Editing a minibinder against a Bacillus velezensis hydrolase

The starting design is a 93-residue, three-helix minibinder set against a metal-dependent hydrolase from Bacillus velezensis. Every structure and outcome here is a computer model's view of the interface, and none comes from an experiment.

Target sequence: MEKQILSYPIGEYQPAELISAGQKQEWINTLEHAPAKLKQAVRAMSDSHMNGYTRFKLSLTENEPEIRPYDEKGWAALHDSKTAACGDALELLTILHRRWAALLRSMTEAQFKRTYFHPVSRETVTLEQALGLYVWHSEHHIAHITELSRRMGWHLS

Starting design: SEEEEKLEENLFEFFLIKSSFLEDYGYLRIFLMNRPLPEEKKELKRIFERFSKVEKEILKSNENIEEKLKELEEIYAEFKKFREKTVDKVHSQ

The predicted pose of the binder on its target:
Amino acid sequence: MEKQILSYPIGEYQPAELISAGQKQEWINTLEHAPAKLKQAVRAMSDSHMNGYTRFKLSLTENEPEIRPYDEKGWAALHDSKTAACGDALELLTILHRRWAALLRSMTEAQFKRTYFHPVSRETVTLEQALGLYVWHSEHHIAHITELSRRMGWHLS
Amino acid sequence: SEEEEKLEENLFEFFLIKSSFLEDYGYLRIFLMNRPLPEEKKELKRIFERFSKVEKEILKSNENIEEKLKELEEIYAEFKKFREKTVDKVHSQ
Repeated sequence: MEKQILSYPIGEYQPAELISAGQKQEWINTLEHAPAKLKQAVRAMSDSHMNGYTRFKLSLTENEPEIRPYDEKGWAALHDSKTAACGDALELLTILHRRWAALLRSMTEAQFKRTYFHPVSRETVTLEQALGLYVWHSEHHIAHITELSRRMGWHLS
Repeated sequence: SEEEEKLEENLFEFFLIKSSFLEDYGYLRIFLMNRPLPEEKKELKRIFERFSKVEKEILKSNENIEEKLKELEEIYAEFKKFREKTVDKVHSQ
């Protein structure tokens, strides 16, 4: 019981070179239903996942595009990020994840092997690797939201 | 209240740095996945564990949260320098 409270319940991110169709379906379902309820986490995830979704669309329409990293702190400091109502931020992330899941479910195995180039790590990333990363990223946020809400006595809705 | 508002700001900052670090960490894991760089993999694991330890402290208590956030920022800055050095080493051969 206490081990689960104090650890990363999901564990470290484990990228894999080969990812089965069943694993991708499981990840798509996870992403679709992942939106967190805690305002602070939802605000923090929105920019990351808007960029993630955009990178998928670029990779499906261009040949190995170079994606643009963004200034997370700078974006978070903008007026709309600082003033977003919790309900609006949650709705945005929820709709984004639903739309992203619809795109993912339409993709062929060949499309999951398409890539983008990440200029900071200077590495090519397949879309199936990117999916695993964003699912893991979402699950870690949710796990910590759950533990914090339990300590604070907040109800997740 | 001013106290509640400060906590909200601190928790937002926590999830923001967490989101940024986790994403960047994930990309570096992909970079290292198929490379024979055991010392870099070990160092990355150590950095992740240090970050995770401070995260656990914030999850347990609101005490000294601003100091803990500063510690997370320092670890993330250290990670970014480590990433640059590691990526440069691989591509300068």

The binder's first helix supplies most of the interface, running from a hydrophobic patch around target I145 and L148, past target H137, H140 and H141, to target R55 and Y116. The second helix touches target W136, H144 and R151, and the third reaches the target's V120 to R122 turn. Each step edits one binder residue in the working design, the best version so far.

1. How does F15L affect the binder's affinity for the target? Prediction: affinity decreases. Binder F15 spans target L38, Q40, A41, H141, I145 and L148, whereas leucine reaches only H141, I145 and L148. The smaller side chain probably underfills a site suited to an aromatic ring. The starting design stays.

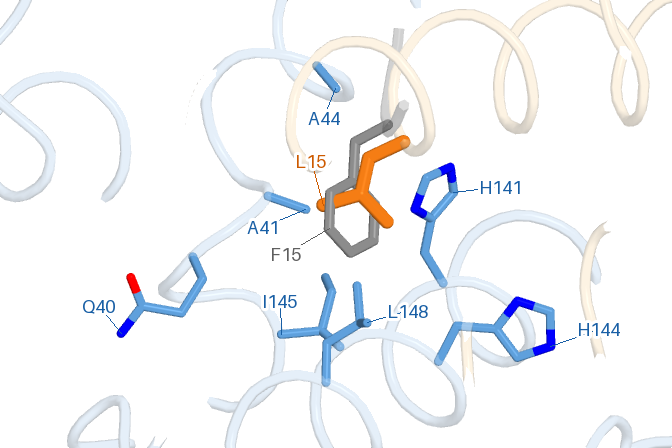
F15L beside target A41, H141, I145 and L148, with the old side chain gray, the new one orange and target residues blue. Only one of the repeated predictions is pictured each time, with dashes for its possible hydrogen bonds; the text goes by what most predictions agree on, which may be fewer bonds.

2. What does E8W do to how well the binder recognises the target? Prediction: recognition suffers. Binder E8 forms a salt bridge with target K39, while tryptophan lies against target W154 instead. The aromatic contact apparently does not repay the lost charge pair and the lapse of nearby contacts with target L38 and Q40. The edit is dropped.

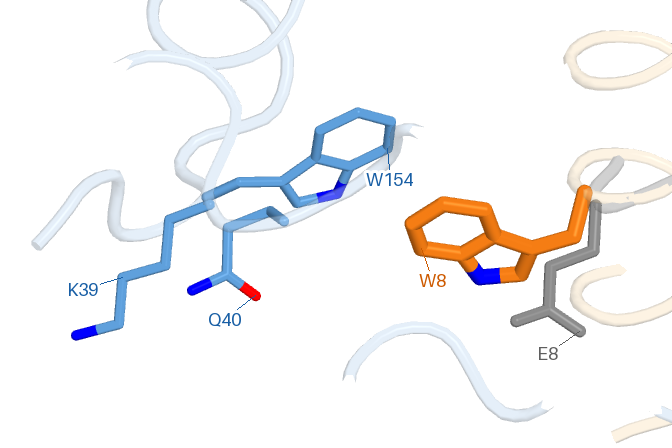
E8W with target K39, Q40 and W154.

3. Does R83Y compromise recognition of the target? Prediction: no, recognition improves. Tyrosine keeps the arginine's contact with target V120 and adds a hydrogen bond to target S121, whose backbone also gains a bond from binder H91. A ring with a polar tip seems to suit this turn, even though binder E8 loses its salt bridge. R83Y joins the working design.

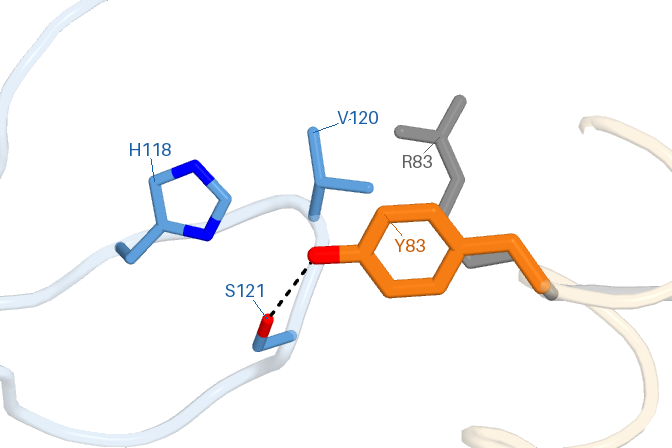
R83Y with target H118, V120 and S121.

4. What is the effect of L22Q on affinity? Prediction: affinity falls. Like leucine, glutamine rests against target W136 and H140, and it adds hydrogen bonds to target H140 and H141. However, binder K18 loses its own bond to H140. A nonpolar side chain may be the better cover for the tryptophan, so L22 stays.

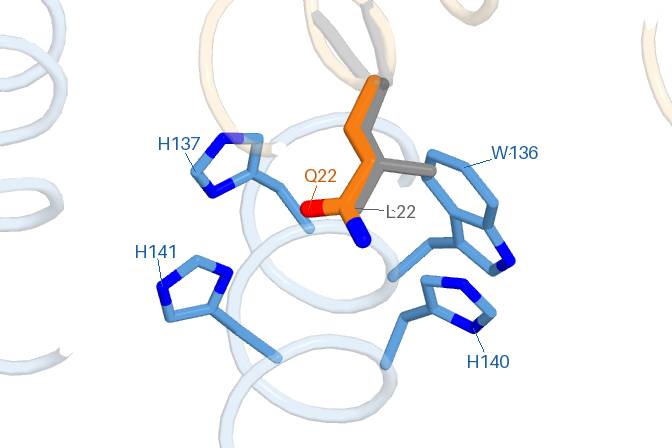
L22Q among target W136, H137, H140 and H141.

5. How does V87L change recognition? Prediction: recognition weakens. Valine and leucine both touch target S121, but with leucine present, binder Y83 loses its contact with target V120 and its hydrogen bond to S121. The extra bulk probably displaces this neighbour. The working design keeps valine.

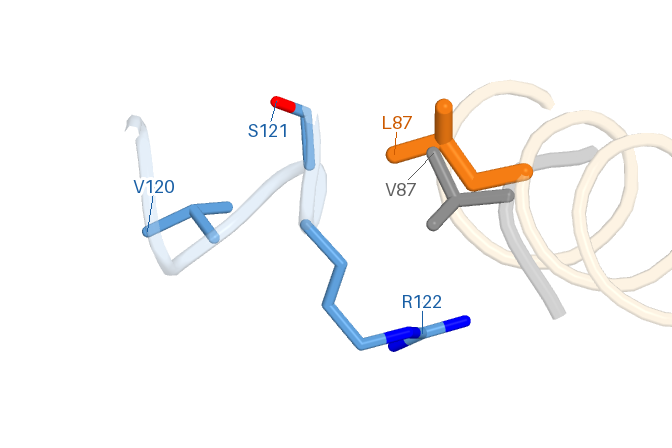
V87L beside target V120, S121 and R122.

6. Does E23N impair recognition? Prediction: yes, recognition is impaired. Binder E23 forms a salt bridge with target R55 and hydrogen bonds with target S48 and Y134. The shorter, neutral asparagine only grazes target L133, Y134 and H137. Glutamate's reach and charge appear to be worth its closeness to the similarly charged target E72, and it is retained.

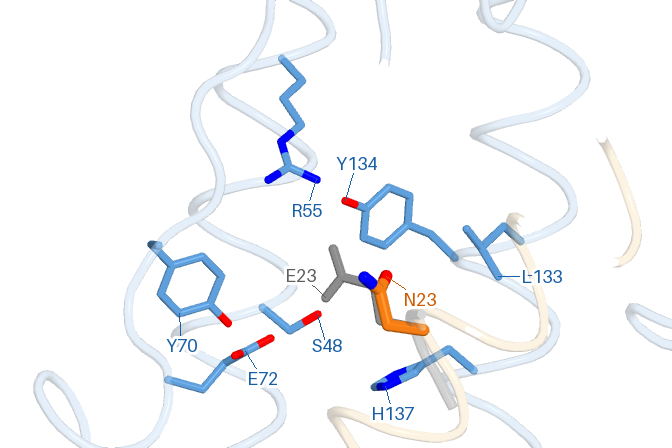
E23N with target S48, R55, E72, Y134 and H137.

7. What happens to affinity with L16E? Prediction: affinity drops sharply. Binder L16 lies against target K73 and A76. Glutamate touches target A44 and A76 and brings its charge close to target D47. Placing a carboxylate between small nonpolar residues and near another acid is a likely cause. The edit is discarded.

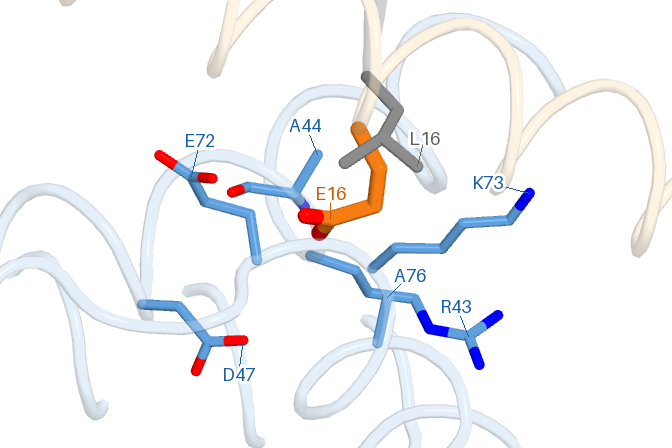
L16E with target A44, D47, K73 and A76.

8. How well does the binder recognise the target after L59F? Prediction: recognition suffers badly. Phenylalanine keeps leucine's contacts with target H144 and E147 and reaches target L148, but the backbone hydrogen bond switches from target R151 to K37. Binder F15 also loses target H141, I145 and L148, suggesting that the larger ring pushes the first helix out of place. L59 stays.

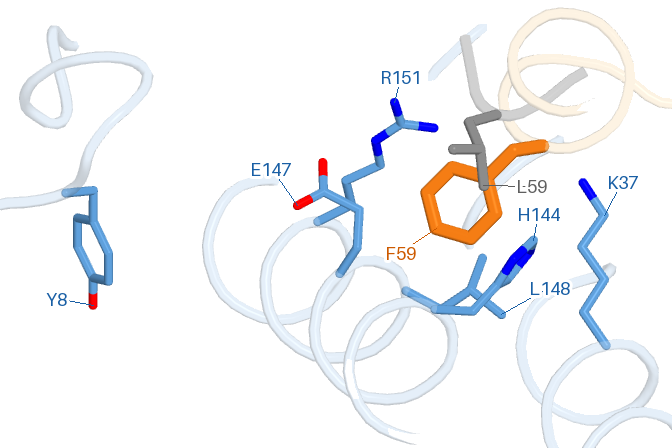
L59F with target K37, H144, E147, L148 and R151.

9. Does K60Y compromise recognition? Prediction: yes, severely. Binder K60 only brushes target R151, while tyrosine hydrogen bonds to it and leans against target L148. Elsewhere, binder F15 loses target H141 and binder E55 loses target H144. The local gains may come at the cost of the wider fit, though the contacts do not fully explain so large a fall. Lysine is kept.

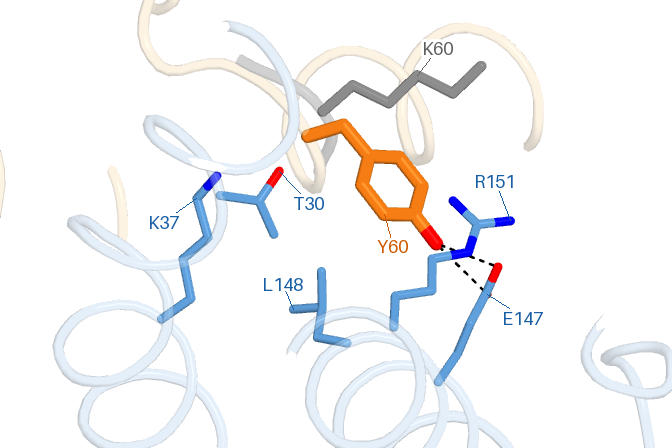
K60Y near target L148 and R151, with the old binder laid onto the new pose.

10. How does V87R affect affinity? Prediction: affinity decreases. Arginine retains valine's contact with target S121 and hydrogen bonds to the backbone of target V120, but it crowds a positive charge against target R122. As with leucine here, binder Y83 loses its bond to S121, so both bulk and repulsion may contribute. The working design is unchanged.

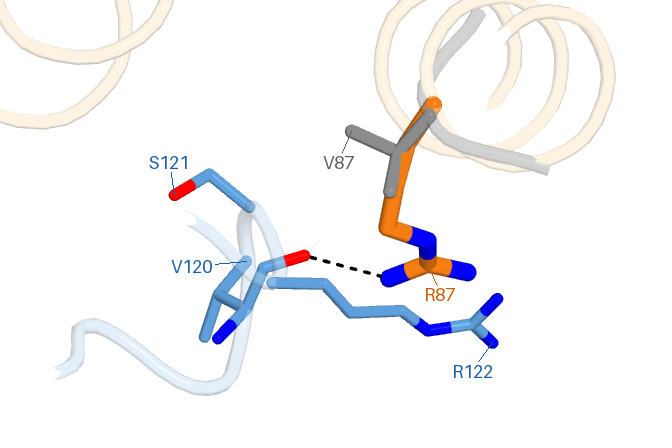
V87R beside target V120, S121 and R122.

11. What does S19D do to recognition? Prediction: recognition improves. Binder S19 hydrogen bonds only to target H137. Aspartate keeps that bonding, adds bonds to target S48 and H141, and touches target M45, while binder E23 gives up its bond to S48. The short carboxylate seems well placed to accept hydrogen bonds from this polar cluster. S19D is carried forward alongside R83Y.

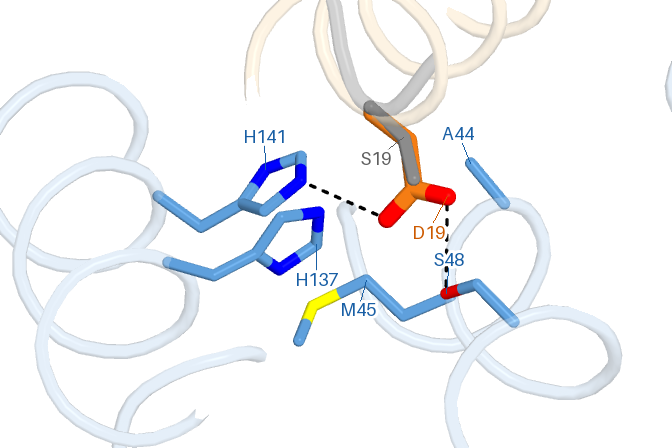
S19D with target M45, S48, H137 and H141.

12. Does K18E harm recognition? Prediction: yes, recognition declines. Both side chains lie along target H141 and H144 and hydrogen bond to H144, but glutamate trades lysine's bond with target H140 for one with H141. The contacts change too little to explain the result, although a second acid beside binder D19 may be unfavorable. K18 stays.

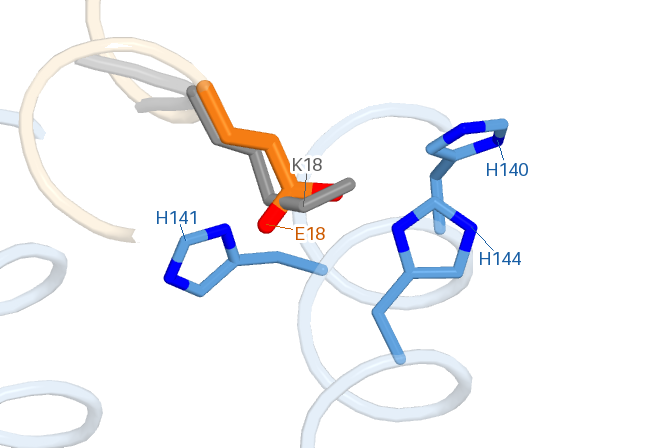
K18E with target H140, H141 and H144.

13. What is the effect of Y27F on affinity? Prediction: affinity falls steeply. The ring still sits against target Y116, H118, V125 and L133, but without the hydroxyl, the hydrogen bonds to target R55 and Y116 disappear. With the local packing preserved, those bonds are the likeliest reason this site favors tyrosine. The edit is set aside.

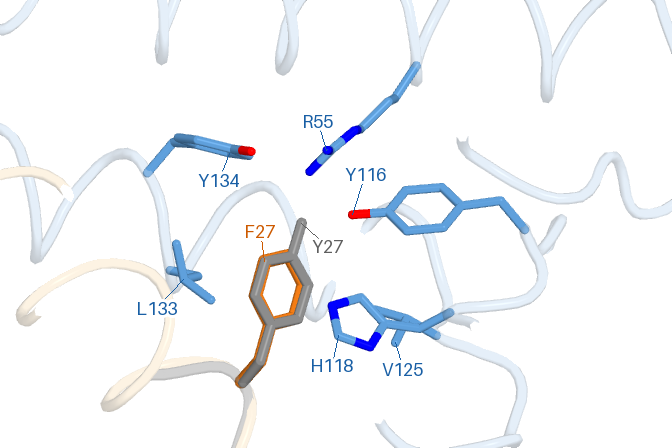
Y27F among target R55, Y116, H118, V125 and L133.

14. How does F48Y influence recognition? Prediction: recognition looks essentially the same. Binder F48 contacts target G11, E12 and W136. Tyrosine instead meets target Y8 and hydrogen bonds to target H140 and the backbone of target S7. The two arrangements appear to be a roughly even trade, and the working design keeps phenylalanine.

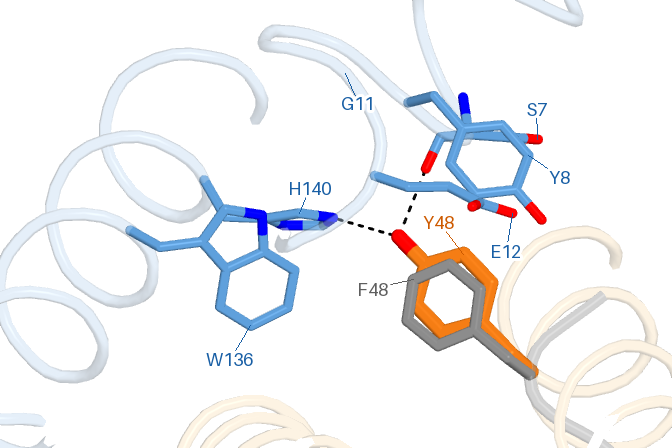
F48Y with target S7, Y8, G11, E12, W136 and H140.

15. Does V87S compromise recognition? Prediction: yes, by a wide margin. Serine replaces valine's packing against target S121 with hydrogen bonds to that residue's backbone and to target R122. Far away, binder L11 loses target L148 and W154, and binder F15 loses target I145. This suggests that the whole binder shifts, though the local contacts do not show why. Valine remains.

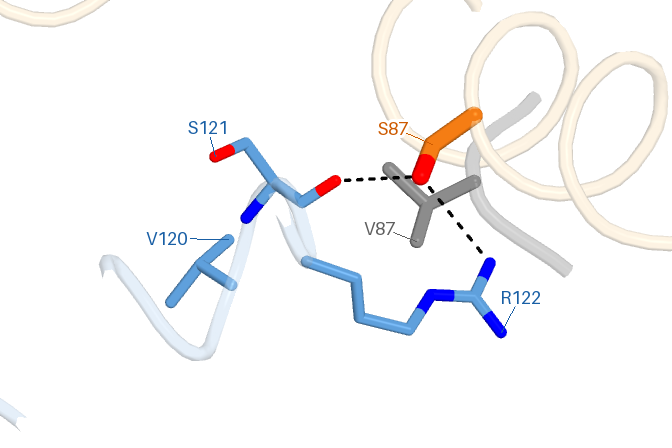
V87S beside target V120, S121 and R122.

The best design overall carries S19D+R83Y. It is predicted to bind far better than the start, and its interface is modelled with confidence.

Final design: SEEEEKLEENLFEFFLIKDSFLEDYGYLRIFLMNRPLPEEKKELKRIFERFSKVEKEILKSNENIEEKLKELEEIYAEFKKFYEKTVDKVHSQ

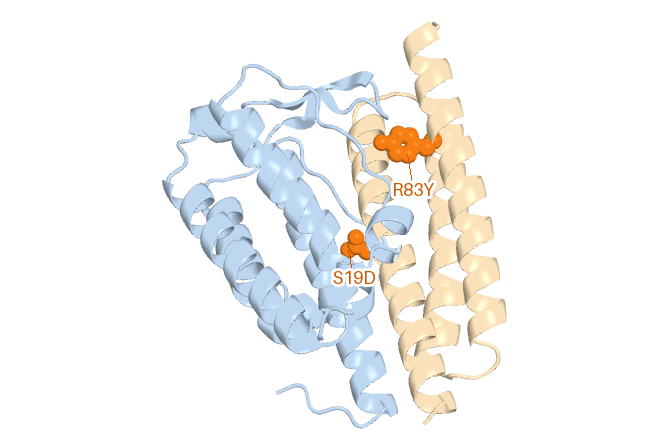
The final complex, with the target pale blue, the binder pale orange and the side chains changed by S19D+R83Y as orange spheres.

For this target, the predictions favor a first helix that combines nonpolar packing with well-placed polar groups. Binder F15 supplies an aromatic ring beside target I145 and L148, while leucines at binder positions 16 and 22 cover target A76 and W136. The polar sites favor a short acid at binder position 19 for target S48, H137 and H141, a longer acid at 23 for target R55, and tyrosine with its hydroxyl at 27. Lysine is preferred to glutamate at binder position 18.

On the other helices, the predictions favor tyrosine at binder position 83 and a compact valine at 87 against the target's V120 to R122 turn, while position 48 accepts phenylalanine or tyrosine. They argue against large rings at binder positions 8, 59 and 60, an acid near target D47, and a base crowding target R122. Above all, new hydrogen bonds tend not to help in these models when they displace a neighbour's bond or loosen the hydrophobic contacts of binder L11 and F15.